Biochemist: The site on this YbjN domain-containing protein from Pelagibacterium combines a strand edge, whose backbone needs hydrogen-bond partners, with an oily helical face bordered by acidic side chains. How does a minibinder satisfy both?

The target sequence is: MAFIRFSLATLGASALVATATPVSAQNVHISRLYEQVLENINYTEPGHVLDSFGVVRVDEGQAIRLALDVPANTSVQVMGDCDEDCIDLDLGVYNSAGKLLGEDRLDDYYPIVTFVSEADGRIELELDLVDCETSYCYTAYSVFIEGAE

The 78-residue starting binder is: VEELDLDKDARPFLERLAELIKKEPDKISGPVHVRFRVKSEEQKERYVEYYRAILEAYKAGASDEEFRELIEEILRRR

Modelled complex:
């Protein structure tokens, strides 16, 4: 059947998975992060569409800053995620002059920040991995912007 | 920063998405990310479909060749 041809041949290989080495265990960890990133689409406010997302590995107790461009003078929603080892991830968003536009520093691992971008459309995201059960966690950000109706 | 649009850059979009999902990034000594631009409701629905298909292939233990075949099928149907 032509419709079945889109299926991966891996399904047959999955039947052999009982003999596989534990390499798959690391795939499970990062797989959960990507499921969380996909699920963010379900939590954005009406009228916002996905602009971008990215993934970065962060050492425990460290922060990463990322420079991004978004449409000017636009409602923006940024969401953070991290893997199942993550305990506390904070999110900050700054304008090009270093002024804080919004932050979510609740004691959790799914921070959400909503703000209106400025005329230059330049922002800097800060992902701060406050607490992680291991020496590092995989983290992610997703950027949603208000679209024209 | 590498930016990929679902329509303008469909092949590298899907290839980099699969690469990120299947190869699990190692520790990176500085800020590194790939930006996947999805800007319309129509692109969003196709993005969700493609993302889920790739993620399910990853969960099933797909080989590099099987990921490539999946991407070719997606590109053919889009």
């Amino acid at each position: 059947m032509a419709f079945i041809r889109f299926s991966l041949a891996t399904l047959g290989a999955s039947a052999l998975v009982a003999t596989a080495t534990p390499v798959s265990a690391q795939n499970v960890h990062i797989s959960r992060l990507y499921e969380q990133v996909l699920e963010n689409i379900n939590y954005t406010e009406p009228g916002h569409v996905l602009d971008s997302f990215g993934v970065v590995r962060v050492d425990e107790g460290q922060a990463i800053r990322l420079a991004l461009d978004v449409p000017a003078n636009t409602s923006v929603q940024v969401m953070g995620d991290c893997d199942e080892d993550c305990i506390d991830l904070d999110l900050g968003v700054y304008n090009s002059a270093g002024k804080l536009l919004g932050e979510d520093r609740l004691d959790d691992y799914y921070p959400i920040v909503t703000f209106v971008s400025e005329a230059d459309g330049r922002i800097e995201l800060e992902l701060d991995l406050v607490d992680c059960e291991t020496s590092y966690c995989y983290t992610a950000y997703s950027v949603f912007i208000e679209g024209a109706e | 920063v590498e930016e990929l649009d679902l329509d303008k850059d469909a092949r590298p979009f899907l290839e980099r998405l699969a690469e990120l999902i299947k190869k699990e990034p190692d520790k990176i000594s500085g800020p590194v990310h790939v930006r996947f631009r999805v800007k319309s409701e129509e692109q969003k629905e196709r993005y969700v479909e493609y993302y889920r298909a790739i993620l399910e292939a990853y969960k099933a233990g797909a080989s590099d060749e099987e990921f490539r075949e999946l991407i070719e099928e997606i590109l053919r149907r889009r």

Structural biologist: It lays its second strand along that edge, while its two helices and a loop cover the neighboring surface. All structures and binding effects here are model predictions, not experimental findings. Each step is compared with the running best, initially this starting design.

Biochemist: What does R37Y do in the binder's second strand?

Structural biologist: It is computed to be unfavorable, so the starting design stays. R37 forms a salt bridge with target D51, which a neutral tyrosine cannot replace. The variant has no reliable placement on the target, so blaming the lost charge is an inference.

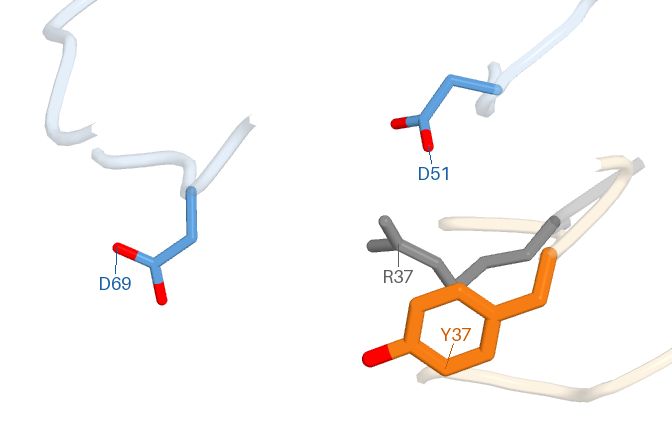
R37Y in overlay near target D51 and D69, with the old side chain gray, the new one orange and target residues blue. In every panel, a dashed line is a polar contact in that particular model; the text counts only contacts that most of the models share.

Biochemist: And L55F, in the second helix?

Structural biologist: That swap is also computed to be unfavorable and is dropped. Leucine rests against target S31, Y34 and E35, whereas phenylalanine keeps only S31. The binder shifts, losing backbone hydrogen bonds to target Y34 and L50. The rigid ring probably fits this helical surface less well.

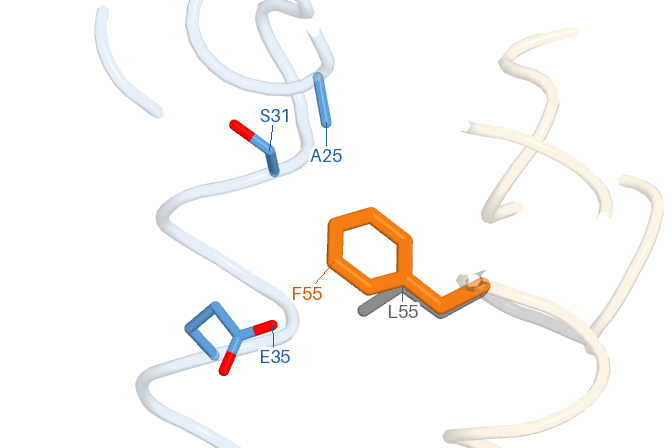
L55F in overlay, with target A25, S31 and E35.

Biochemist: What about A62L, in the loop after that helix?

Structural biologist: The change is computed to be favorable and enters the running best. Neither side chain touches the target consistently, so the effect looks indirect. The binder resettles, with P25 reaching target V56 and Y51 reaching target V37. However, R35 leaves target S52 and E56 approaches the like-charged target E35, so the contacts give no simple explanation.

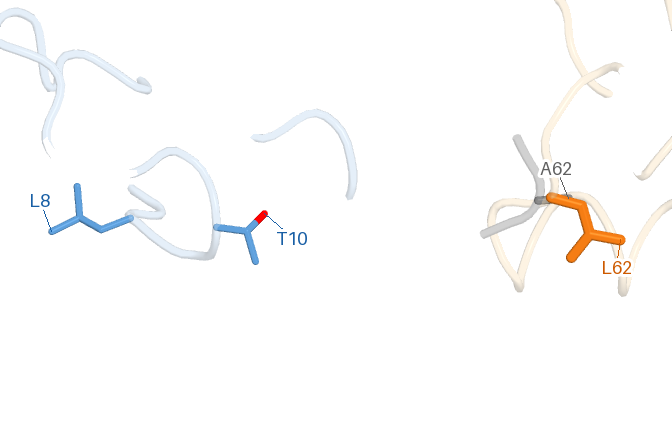
A62L, with target L8 and T10.

Biochemist: How does E24S fare, in the loop after the first helix?

Structural biologist: It is computed to be unfavorable and is not kept. E24 hydrogen-bonds to target Y138, which the shorter serine apparently cannot reach. The pose moves, adding contacts around binder I21 and P25 but breaking R35's salt bridge with target D51 and F36's packing against target F53. Those distant losses may matter more than the local bond.

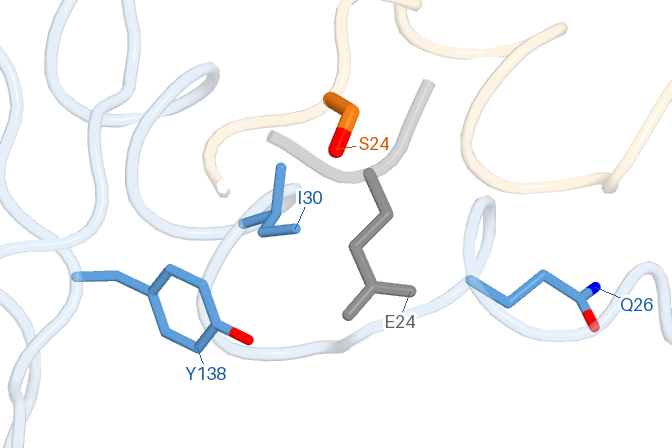
E24S, with target Q26, I30 and Y138.

Biochemist: Suppose loop swap G30I comes with strand swap R37W?

Structural biologist: Together they are computed to be strongly unfavorable, and both are discarded. In the running best, G30 grazes target V55 and V56, and R37 only brushes target L50. The variant finds no dependable pose. Added bulk could disturb either the loop or the strand, and this step cannot tell us which.

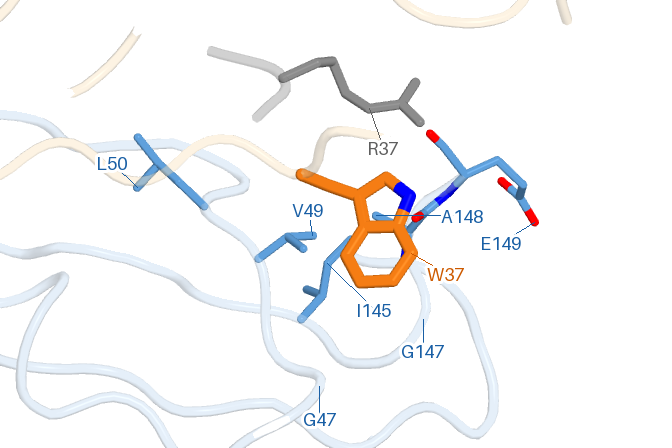
R37W in overlay, with target V49, L50 and I145 among the residues drawn.

Biochemist: What happens with E24M and P25A in the same loop?

Structural biologist: This pair is computed to be strongly unfavorable, leaving the running best unchanged. Methionine trades the hydrogen bond to target Y138 for packing against target Y34 and V55. Alanine gives up proline's contacts with target I30, V55, V56 and Y138, and the binder shifts. Emptying that hydrophobic patch is a plausible cost, though neither swap is isolated.

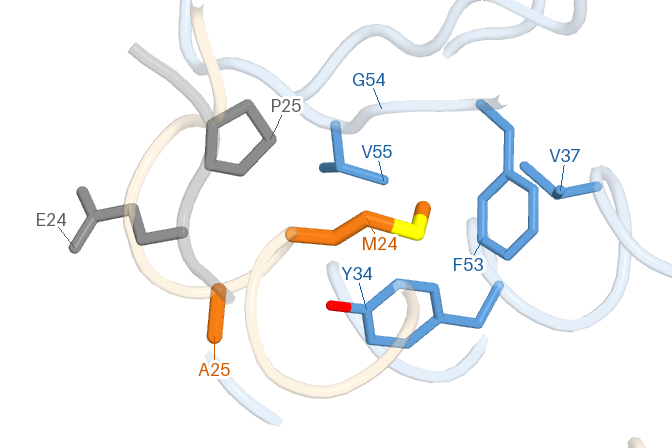
E24M and P25A in overlay, with target Y34, V37, F53, G54 and V55.

Biochemist: And K44F, early in the second helix?

Structural biologist: It is computed to be unfavorable by a wide margin and is set aside. Lysine only skims target I41 and N42. Phenylalanine settles against target L38 and L50, but with the binder in a different pose. The new hydrophobic contact seems to come at the expense of the original arrangement.

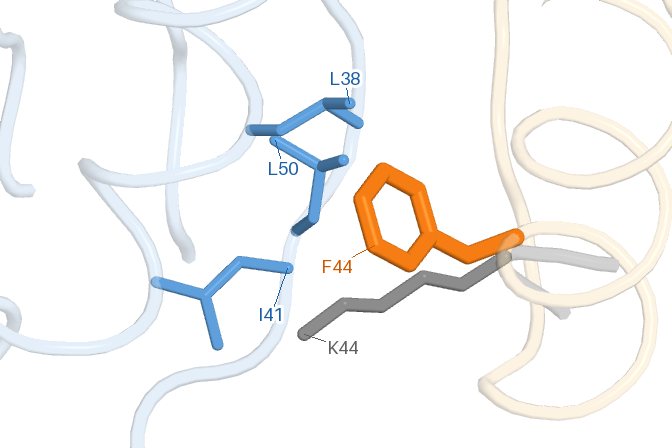
K44F in overlay, with target L38, I41 and L50.

Biochemist: What does the first helix make of I21W?

Structural biologist: The swap is computed to be strongly unfavorable, so isoleucine stays. I21 lies against target Y34, and with tryptophan no convincing complex emerges. The indole may be too large for the space beside that tyrosine.

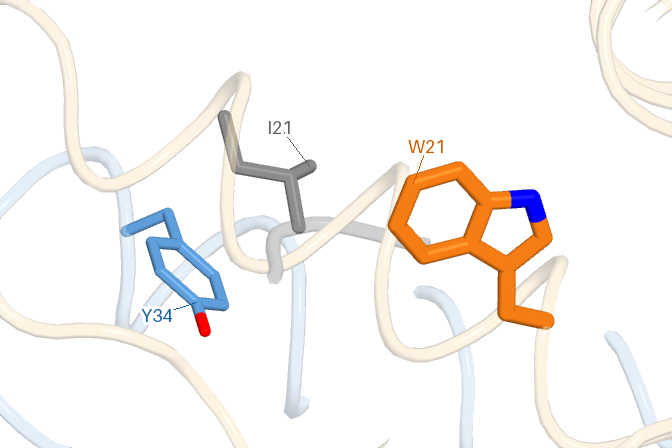
I21W in overlay, with target Y34.

Biochemist: How about P25L in the binder's loop?

Structural biologist: This one is computed to be favorable and joins A62L in the running best. Of proline's partners, target I30, V55, V56 and Y138, leucine keeps V55 and Y138. Next door, binder D26 gains a salt bridge with target R57 and a hydrogen bond to target Y138, while H33 packs against target Y141. Releasing proline's backbone constraint may let D26 turn toward its partners while leucine still covers the patch.

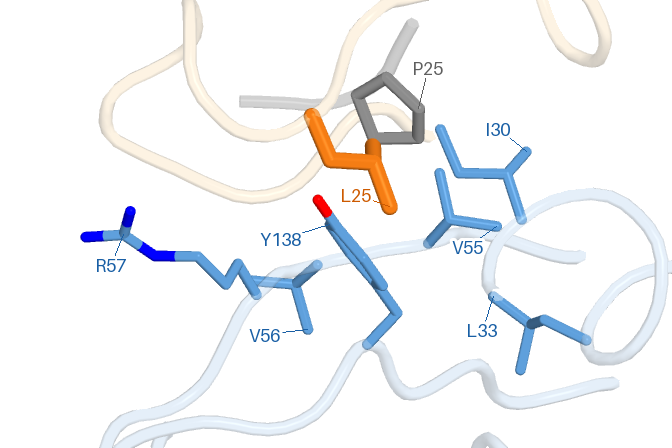
P25L, with target I30, L33, V55, V56, R57 and Y138.

Biochemist: What comes of Y51R, in the middle of the second helix?

Structural biologist: It is computed to be strongly unfavorable and goes no further. Y51 lies against target Y34, V37 and L38 and hydrogen-bonds to that Y34's backbone. With arginine, the binder's position becomes uncertain. A charged group is probably costly to bury where tyrosine supplies both a hydrophobic ring and a well-placed hydroxyl.

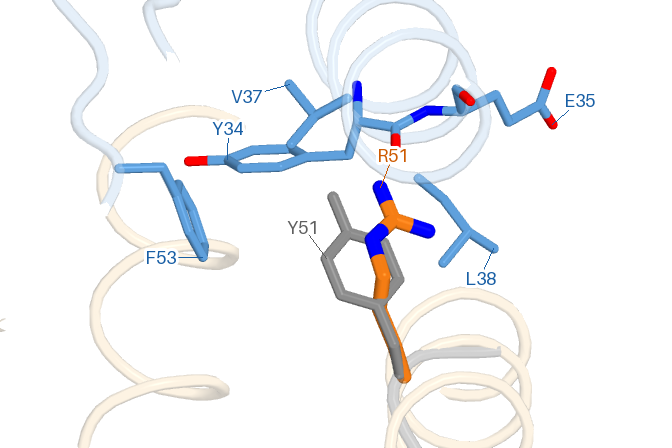
Y51R in overlay, with target Y34, E35, V37, L38 and F53.

Biochemist: And K39A, in the loop just beyond the second strand?

Structural biologist: Here too the swap is computed to be strongly unfavorable, and it is left out. Lysine lightly touches target V49, A148 and E149, and alanine is similarly marginal at target V49 and G147. Elsewhere, K44 gains a hydrogen bond to target I41's backbone, but D26 loses target R57, V32 loses its backbone pairing with target V55, and H33 loses its bond to target S52. The local contacts do not explain such distant changes.

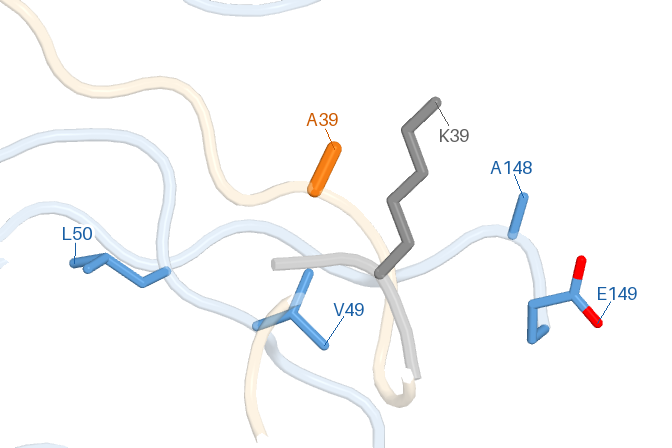
K39A, with target V49, L50, A148 and E149.

Biochemist: What about two loop swaps together, E24N and K39L?

Structural biologist: They are computed to be strongly favorable, and the running best takes both. By now E24 has no lasting target contact, and asparagine has none either. Leucine at 39 just grazes target V49 and L50. Since alanine and leucine both remove the charge, side-chain size might matter there. But neither swap appears alone, and such light contacts do not account for the gain.

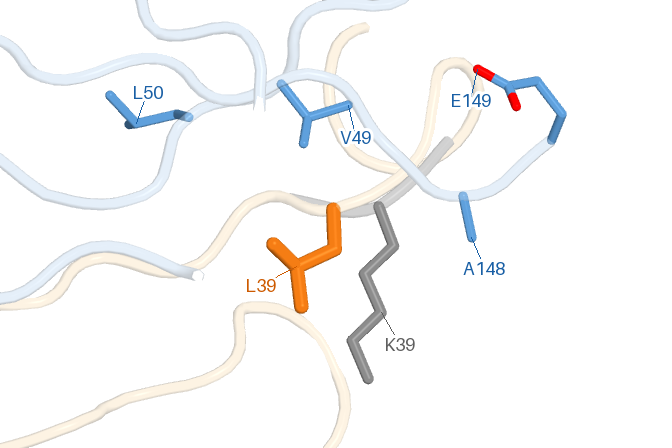
K39L, with target V49, L50, A148 and E149.

Biochemist: How do V34L and F36M do in the second strand?

Structural biologist: The combination is computed to be strongly unfavorable, so neither is retained. V34 pairs its backbone with target F53, and F36 packs against that same residue. The variant has no credible docking position. Losing a β-branched residue could weaken the strand, and losing the ring could loosen its packing, but the two effects cannot be separated.

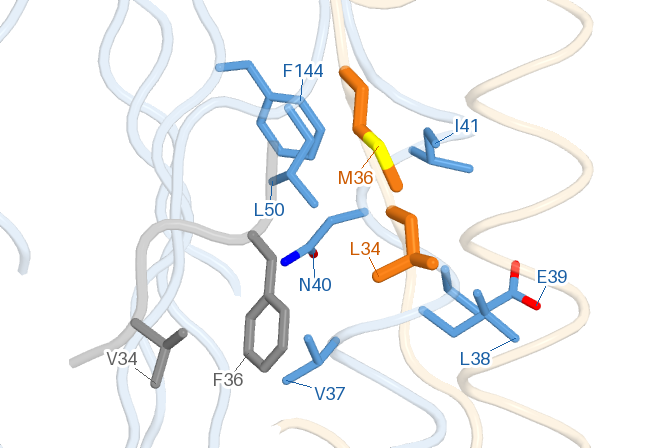
V34L and F36M in overlay, with target V37, L38, I41 and L50 among the residues drawn.

Biochemist: What does A60F do at the far end of the second helix?

Structural biologist: It is computed to be strongly unfavorable, and alanine remains. Neither residue makes a persistent target contact, yet the pose shifts and binder L20 comes away from target V55. The ring may disturb the binder's own packing, though the interface contacts leave the cause open.

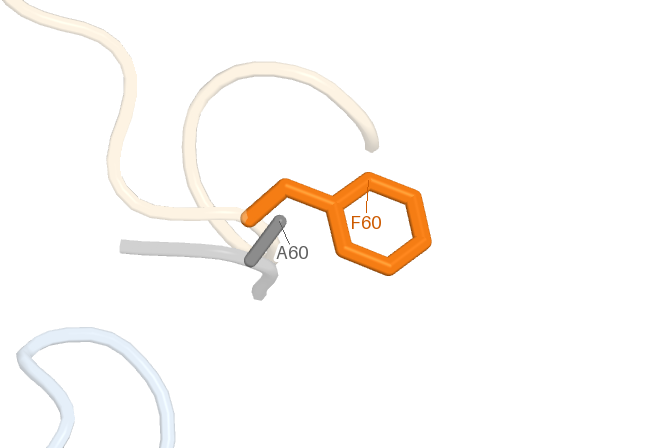
A60F, with no target residue close enough to be drawn.

Biochemist: And R37K in the strand?

Structural biologist: That swap is computed to be unfavorable, so arginine is kept. Lysine preserves the salt bridge with target D51 but lacks arginine's packing against it. Binder R52 gains a salt bridge with target E39, while K44 loses target V49. Taken with the tyrosine result, this suggests that arginine's flat guanidinium group offers something beyond charge.

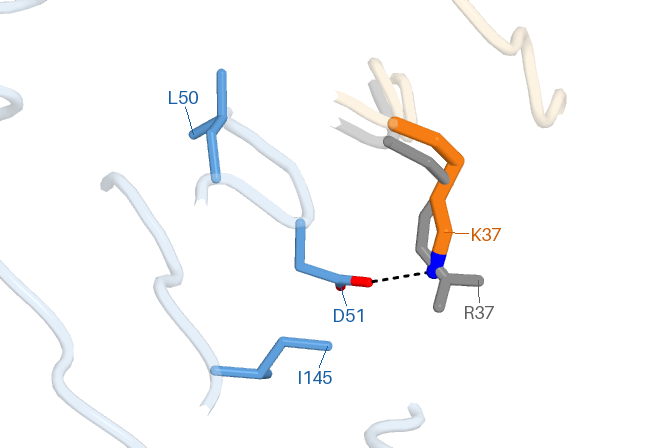
R37K, with target L50, D51 and I145.

Biochemist: What about V34I in the strand with R52L in the second helix?

Structural biologist: These are computed to be strongly unfavorable together, and the running best stands. V34 pairs with the backbone of target F53, and R52 forms a salt bridge with target E35. No trustworthy pose results. Isoleucine keeps the β-branching but adds bulk, while leucine removes the charge, so either could be responsible.

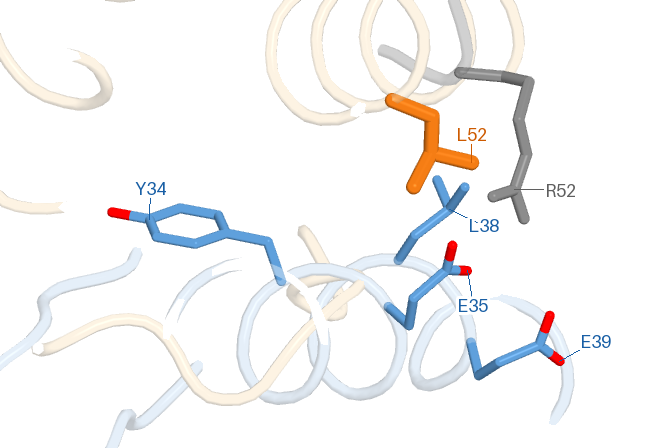
R52L in overlay, with target Y34, E35, L38 and E39.

Biochemist: Which design comes out best overall?

Structural biologist: The one carrying E24N, P25L, K39L and A62L. It is computed to be far more favorable than the start, with a confidently predicted interface.

Its sequence is: VEELDLDKDARPFLERLAELIKKNLDKISGPVHVRFRVLSEEQKERYVEYYRAILEAYKAGLSDEEFRELIEEILRRR

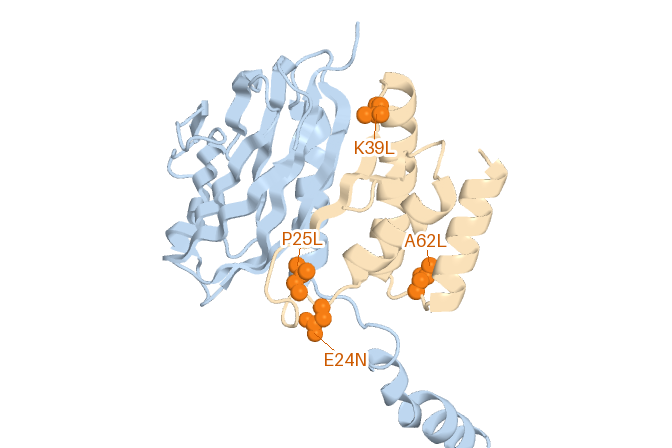
The final complex, with the target pale blue, the binder pale orange and the side chains that differ from the start as orange spheres.

Biochemist: So what does this target want from a binder?

Structural biologist: The predictions favor a strand whose V32, V34 and V38 pair with the backbone of target V55, F53 and L50. Along it, F36 covers target F53, H33 hydrogen-bonds to target S52 and Y141, and R35 and R37 meet target D51, with arginine preferred at 37.

Against the target's helix, they favor aliphatic I21 and L55 and aromatic Y51 around target Y34. Binder Y47 and V48 cover target I41 and L38, Y58 lies against target I30 and S31, and basic R52 and K59 pair with target E35. In the loop, they favor leucine at 25 against target V55 and Y138, beside an acidic D26 that reaches target R57.

They disfavor bulky aromatic replacements at binder positions 21, 37, 44, 55 and 60, arginine at 51 and alanine at 39. Positions with little direct contact, including 39, 60 and 62, can still change predicted binding, so a swap is best judged by what happens to the whole interface, especially the strand pairing and salt bridges.